Designing a nanobody against a Paenibacillus MPN domain-containing protein

The target is an MPN domain-containing protein from Paenibacillus: MDAIHMTAQAYRDMVGHCIKEKPMEACGLLSGRDGVAARCWRIRNEEQSPVAFTMDGEELSRALRDMESLGEQLLGLYHSHPSGSPYPSPFDVEHAVFSCSYLIISLRRIRPRVRSFRIAEGTIKEEQILLVSL

The starting binder is a nanobody, numbered sequentially along its chain: ELQLVESGGGLVQAGGSLTVSCAASGFTIDDYVMGWSRQAPGKERELVAGILSETLLEYADTVKGRFTISRDNAKNTLYLQMNSLKPEDTAMYYCARIEISGFGLRGGYEYWGQGTQVTVSG

Predicted starting complex, target first:
């Protein structure tokens, strides 16, 4: 069964970022070694919108370069839906090209709902989020 | 002023190879995620390759194993080496800064060039 393995710290950093940016969508990256996402990269949302995001290009490029310098692999992309469900849109599914996990954090309810997906060739497959110790 | 100029397109026989290039001015390509998209007649534009870092390259499934993206930072130029070309690779090819929006990659609107036509016969 497919899963994304994350440290609790990376998970909390991701969710905390999304909460801090409410009511706007937040976005970012997850990276680590040996298949474990241990680092969260908060990326500015250029759109500053509650219903859409675009990762700031310079911050994105810098995060990817720093990730490479640290010897870490890109393991996930995340964004929040401040008022929406934790499920990707049909457009997102059709245009997904990354071979990493796709995480959506819904803040529609008081308790955040986080779901993770693999998306390939227009097919969505939900995976578990497994919190692990390093 | 920011410009992207694609070149190197042309007519090539099926099974052949072609390299297209994109010269950037007004910004440094190493500071951005860069990529190539293509648009065939009557179809939506699709991303075919992205260079996210020196070691993280992404390719559409339809071109994986056949196309290679690269860049020369000293010349501020992006390349796409296309091998084993098929008639379905016929399209206008564009380079762009790559944006991440939703779960997909998009080219930035302000930095698209005119494109370069690749036509694969046979």
């Amino acid at each position: 069964m497919d899963a994304i393995h994350m440290t609790a710290q990376a998970y909390r950093d991701m969710v905390g970022h999304c909460i801090k940016e409410k009511p706007m969508e937040a976005c970012g990256l997850l990276s680590g070694r040996d298949g474990v996402a241990a680092r969260c990269w908060r990326i500015r949302n250029e759109e500053q919108s509650p219903v859409a995001f675009t990762m700031d290009g310079e911050e994105l490029s810098r995060a990817l370069r720093d990730m490479e310098s640290l010897g870490e692999q890109l393991l996930g992309l995340y964004h929040s839906h401040p008022s929406g469900s934790p499920y990707p849109s049909p457009f997102d599914v059709e245009h997904a090209v990354f071979s990493c996990s796709y995480l959506i954090i819904s803040l529609r309810r008081i308790r955040p709902r986080v779901r993770s997906f693999r998306i390939a060739e227009g097919t969505i497959k939900e995976e578990q989020i497994l919190l692990v110790s390093l | 002023e920011l410009q992207l100029v694609e070149s190197g397109g042309g007519l090539v026989q099926a099974g052949g190879s072609l390299t297209v290039s994109c010269a950037a001015s007004g910004f440094t390509i190493d500071d951005y995620v860069m990529g190539w998209s293509r648009q065939a007649p009557g179809k939506e534009r699709e991303l075919v390759a992205g260079i996210l870092s020196e070691t993280l390259l992404e390719y559409a499934d339809t071109v994986k194993g056949r196309f290679t993206i690269s860049r020369d930072n000293a010349k501020n130029t992006l390349y796409l080496q296309m091998n084993s070309l098929k008639p379905e690779d016929t399209a206008m090819y564009y380079c762009a800064r790559i944006e991440i929006s939703g779960f997909g990659l998009r080219g930035g609107y302000e930095y698209w060039g005119q494109g370069t036509q690749v036509t694969v016969s046979g």

All structures and outcomes here are computed from models of the interface rather than measured.

What does Tyr32Val/Leu56Val do to the starting binder? Tyr32 in CDR1 lies against and hydrogen-bonds to target Glu58, its backbone bonding to target Ser61. Leu56 in CDR2 rests on target Leu74.

Prediction: The ranking is about the same, so the starting design remains the current lead. The valines only graze target Ser61 and Leu74, suggesting that the lost contacts are dispensable.

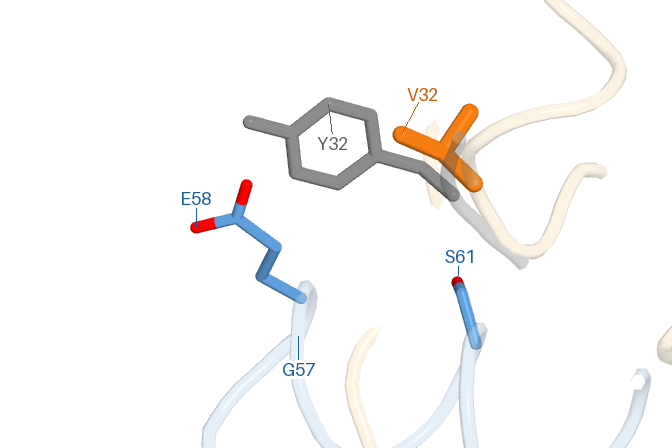
Tyr32Val near target Glu58 and Ser61, with the old side chain gray, the new one orange and target residues blue. These views use one predicted model apiece and draw its polar contacts as dashes; the description keeps to bonds found in a majority of the models.

How does Glu58Met fare? The binder's Glu58, in CDR2, leans on target Phe98.

Prediction: It is computed to be roughly neutral and is not kept. Methionine touches target Val97 instead, apparently an even trade.

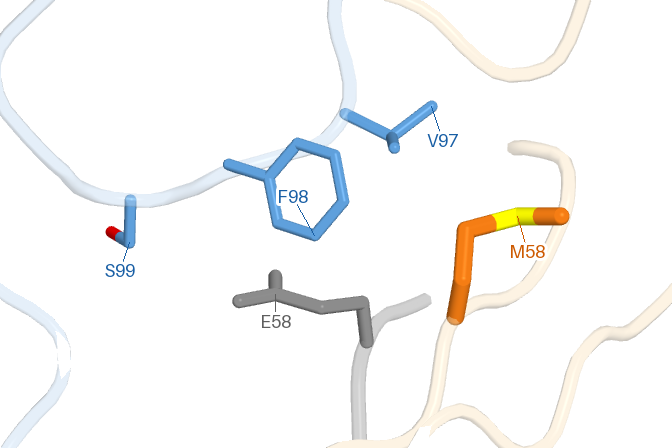
Glu58Met beside target Val97, Phe98 and Ser99.

What about Phe103Val/Gly104Leu in CDR3? Phe103 sits among target His79, Pro88, Asp92, Tyr102, Ile104 and Ile119, while Gly104 brushes target His95.

Prediction: This variant ranks worse and cannot be placed reliably on the target. Valine may underfill the ring's pocket, though the leucine could also interfere.

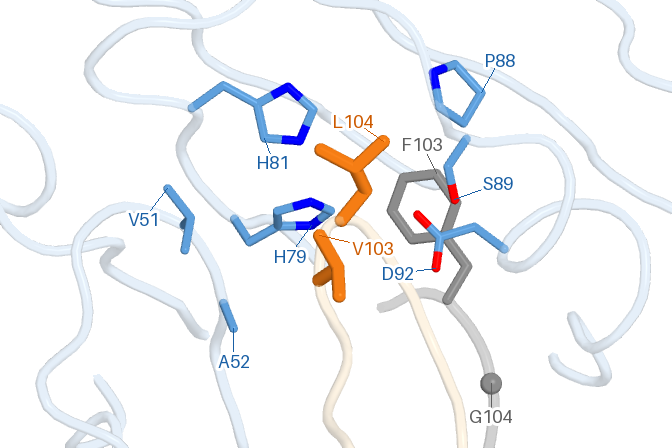
Phe103Val/Gly104Leu laid onto the earlier pose, near target His79, Pro88 and Asp92.

What follows from Thr55Val/Ile100Asn? Thr55 in CDR2 hydrogen-bonds to target Glu68. Ile100 in CDR3 pairs backbones with target Met55 and nestles among target Met55, Leu60, Leu77 and Phe98.

Prediction: The pair ranks far worse, with no dependable binding arrangement. A polar amide probably suits that hydrophobic patch poorly, and losing threonine's hydroxyl may add to the cost.

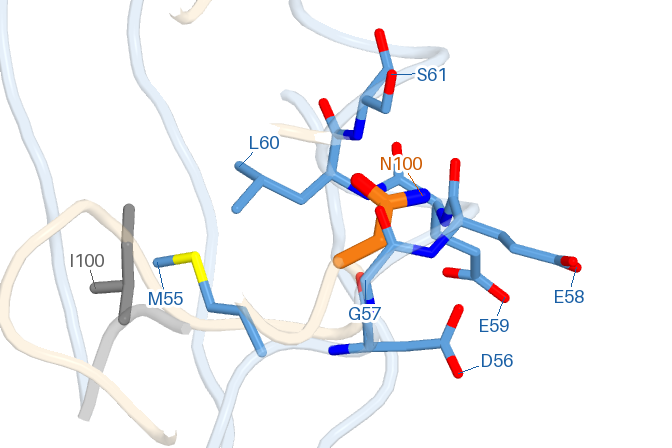
Ile100Asn laid onto the earlier pose, near target Met55 and Leu60.

How does Val33Met compare? Val33 in CDR1 touches target Leu60.

Prediction: It is computed to be unfavorable, and the binder's placement becomes uncertain. The longer side chain may lack room against the target helix.

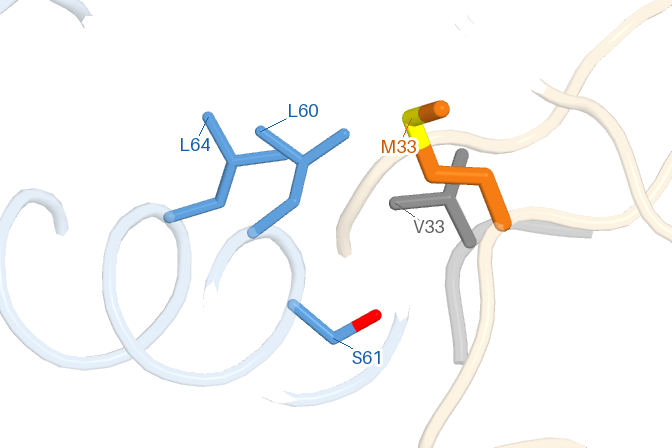
Val33Met beside target Leu60, Ser61 and Leu64.

What happens with Gly104Gln/Glu110Arg in CDR3? Gly104 scarcely reaches target His95, and Glu110 has no stable target contact.

Prediction: The variant ranks better and becomes the current lead. Gln104 lies against target His95, while Arg110 finds no lasting partner. The added packing is a plausible cause, but the charge reversal could also contribute.

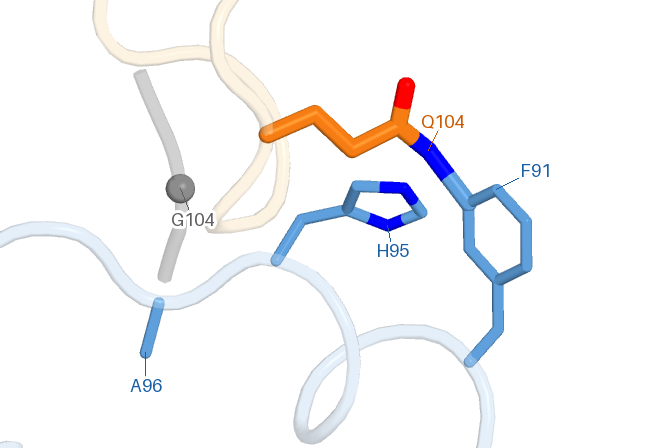
Gly104Gln near target Phe91, His95 and Ala96.

Where does Glu58Met/Ile100Asn land? In the current lead, binder Glu58 touches target Phe98 and hydrogen-bonds to target Ser99. Ile100 occupies its hydrophobic patch, now including target Phe53.

Prediction: It is computed to be strongly unfavorable, and no convincing complex emerges. Since Glu58Met alone was neutral earlier, the loss of isoleucine's hydrophobic packing is the likely cause.

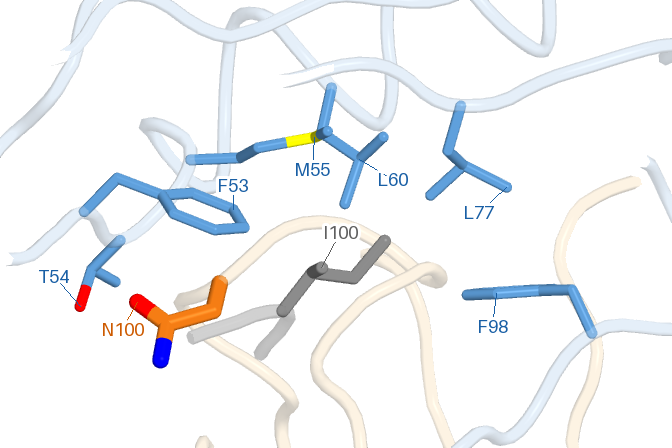
Ile100Asn laid onto the earlier pose, among target Phe53, Met55, Leu60, Leu77 and Phe98.

What is the effect of Glu54Asp/Phe103Gly? Glu54 in CDR2 meets target Glu68 through packing and a backbone hydrogen bond. Phe103 contacts target His79, Asp92, Tyr102 and Ile119.

Prediction: The result ranks worse. The binder shifts, Asp54 sits near the like-charged target Glu68, and the Gly103 backbone bonds to target Ser89 and Asp92. Both repulsion and the missing ring may hurt.

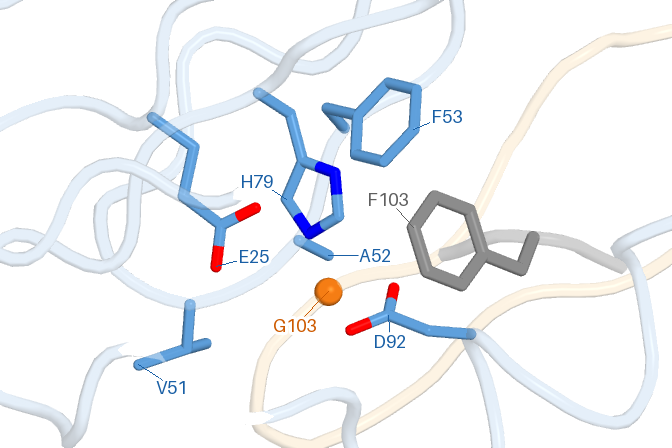
Phe103Gly near target His79 and Asp92, with the old binder laid onto the new pose.

How does Ser53Arg/Glu58Tyr play out in CDR2? Ser53 hydrogen-bonds to target Glu68, and binder Glu58 contacts target Phe98 and Ser99.

Prediction: Together they are computed to be unfavorable. Arg53 forms a salt bridge with target Glu68 but also presses against the positive target Arg65, which may cancel the benefit. Tyr58 rests on target Val97, giving up glutamate's hydrogen bond.

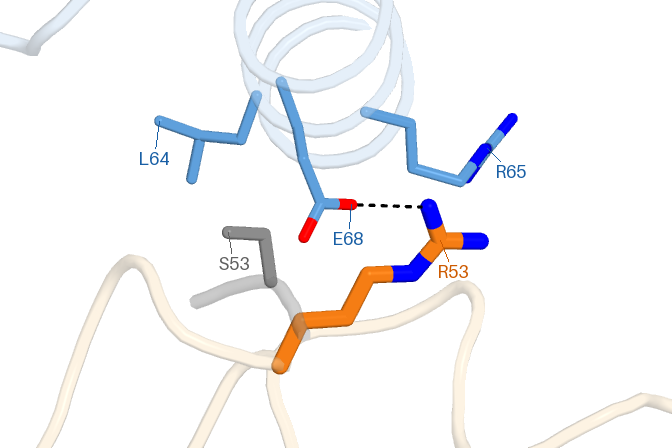
Ser53Arg beside target Leu64, Arg65 and Glu68.

And Ser53Tyr/Gly102Leu? Ser53 bonds to target Glu68, while Gly102 in CDR3 pairs backbones with target Phe53.

Prediction: This variant ranks far worse and has no trustworthy placement. A side chain at binder position 102 may disrupt the close backbone pairing, although the bulky tyrosine could share the blame.

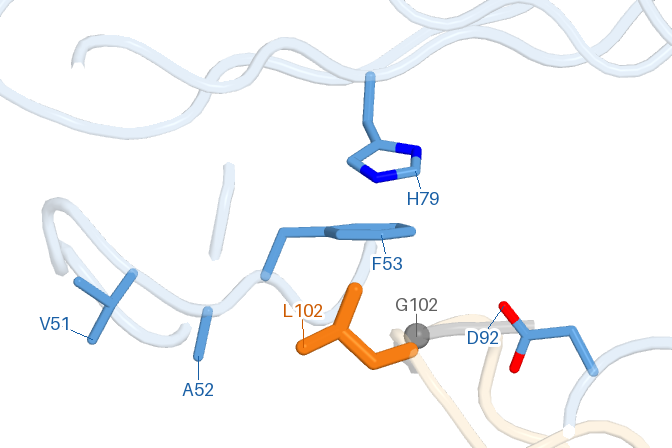
Gly102Leu near target Phe53, His79 and Asp92.

What does Val33Ile change? Val33 currently sits against target Leu60 and Ser61.

Prediction: Isoleucine ranks worse. It touches target Leu60 and Leu64, and binder Ser101 loses its hydrogen bond to target Thr54, though other contacts appear. The contacts give no clear explanation, but both larger residues faring poorly suggests a size limit.

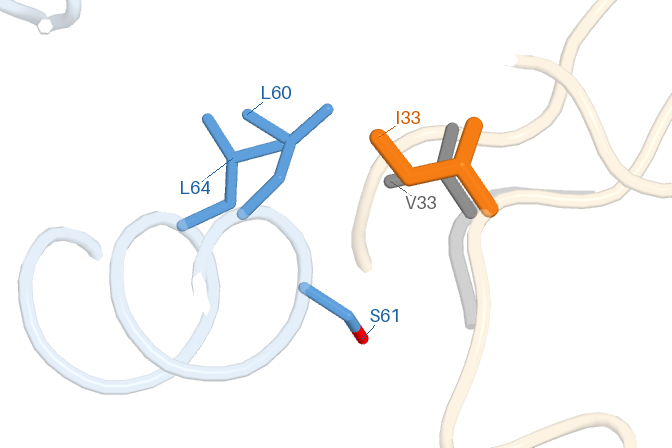
Val33Ile beside target Leu60, Ser61 and Leu64.

What comes of Glu99Thr/Phe103Tyr in CDR3? Glu99 just skims target Thr54, and Phe103 fills the pocket around target His79 and Tyr102.

Prediction: The pair is computed to be favorable and is carried forward. Thr99 hydrogen-bonds to the backbone of target Met55. Tyr103 keeps the pocket contacts, adds target Pro88 and Ala96, and pairs backbones with target Val97. These gains seem to outweigh lost CDR2 hydrogen bonds to target Glu68, though neither substitution can be credited alone.

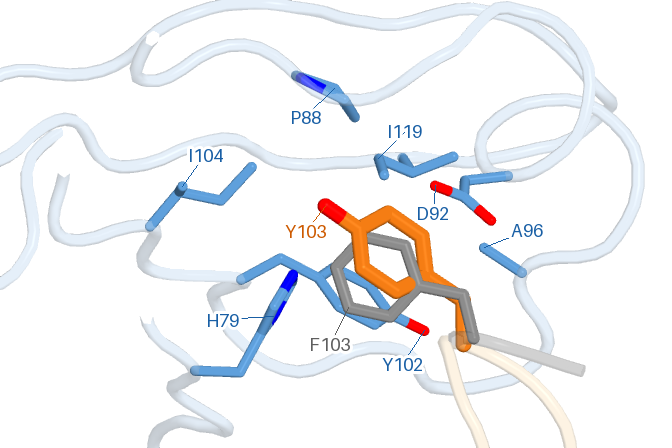
Phe103Tyr among target His79, Pro88, Asp92, Ala96 and Tyr102.

How does the current lead respond to Leu52Arg/Tyr109Arg? Leu52 in CDR2 rests on target Leu64, and Tyr109 in CDR3 grazes target Glu46 and Thr54.

Prediction: The variant ranks worse, and the binder moves. Arg52 forms a salt bridge with target Glu68 but lies against target Leu64 and Arg65, probably awkward neighbors for a positive charge. Arg109 makes no persistent contact.

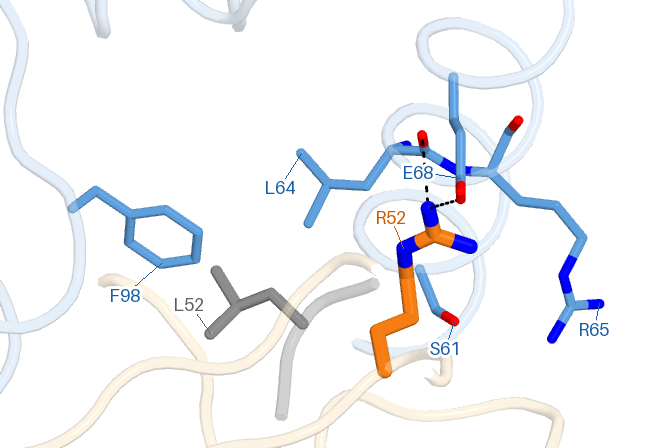
Leu52Arg near target Leu64, Arg65 and Glu68.

What about Tyr32Thr/Leu52Gly? Tyr32 contacts target Glu58 and Ser61, and Leu52 covers target Leu64.

Prediction: The combination is computed to be unfavorable. Both smaller residues hardly reach the target, and the repositioned binder loses Thr99's bond to target Met55. Since position 32 tolerated valine earlier, removing leucine is the likelier cause, though this is not isolated.

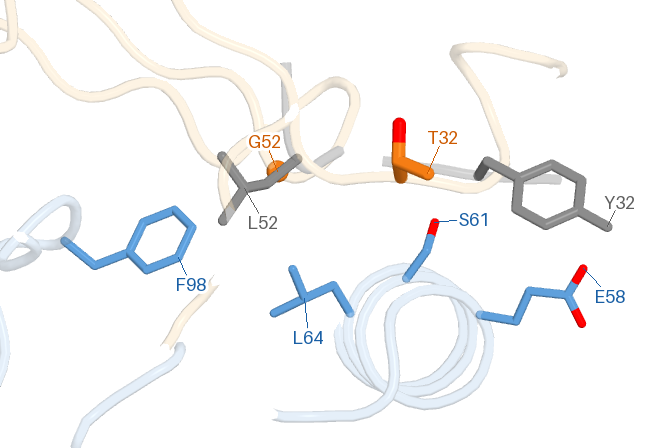
Tyr32Thr/Leu52Gly near target Glu58, Ser61, Leu64 and Phe98.

Where does Glu58Lys rank? Binder Glu58 still leans on target Phe98.

Prediction: It ranks far better and becomes the current lead. Lys58 keeps that contact and hydrogen-bonds to the backbone of target Val97. Its carbon chain can lie along the ring while its amine donates to a backbone carbonyl, a combination that may explain the gain and that neither methionine nor tyrosine showed here.

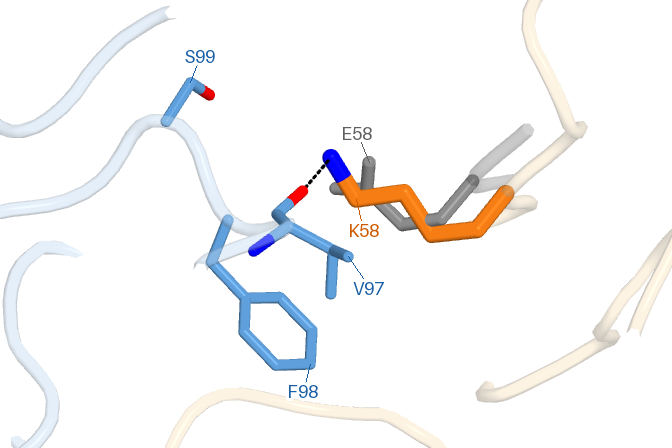
Glu58Lys beside target Val97, Phe98 and Ser99.

What does Gly102Met do? Binder Gly102 shares a backbone hydrogen bond with target Phe53.

Prediction: The substitution is computed to be highly unfavorable. Methionine contacts target Phe53 and His79, but the backbone bond disappears and the binder shifts, breaking Asp31's salt bridge with target Arg65. As the leucine variant also suggests, this close approach probably needs glycine.

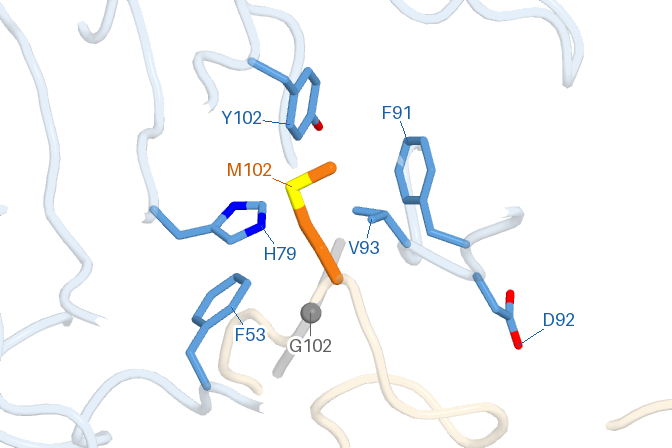
Gly102Met near target Phe53, His79 and Asp92.

The best design overall carries Glu58Lys/Glu99Thr/Phe103Tyr/Gly104Gln/Glu110Arg and ranks far better than the start: ELQLVESGGGLVQAGGSLTVSCAASGFTIDDYVMGWSRQAPGKERELVAGILSETLLKYADTVKGRFTISRDNAKNTLYLQMNSLKPEDTAMYYCARITISGYQLRGGYRYWGQGTQVTVSG

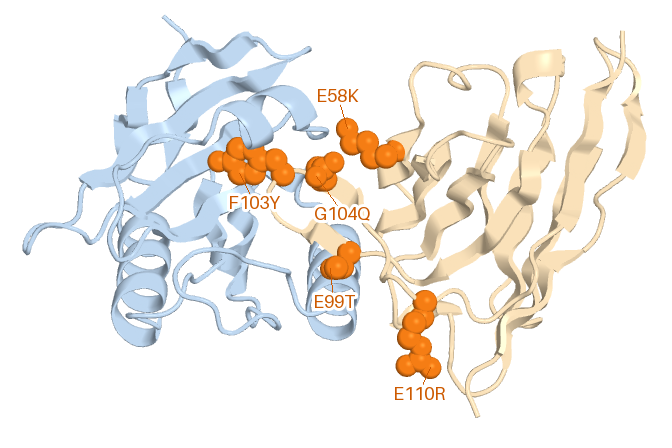
The final complex, with the target pale blue, the binder pale orange and side chains that differ from the start as orange spheres.

Against this target, the predictions favor a binder anchored through CDR3. That means hydrophobic Ile100 against target Met55, Leu60, Leu77 and Phe98, glycine at 102 for backbone pairing with target Phe53, and an aromatic ring at 103 in the pocket by target His79. Thr99, Tyr103 and Gln104 add contacts, although each arrived alongside another substitution.

Outside CDR3, the clearest predicted gain is lysine at binder position 58, reaching the backbone of target Val97. The models also favor compact Val33 and nonpolar Leu52 against the helix bearing target Leu60 and Leu64. They argue against enlarging binder positions 33 or 102 and, on the evidence of paired substitutions, against making 100 polar, shrinking 52 or 103, or placing arginine beside target Arg65.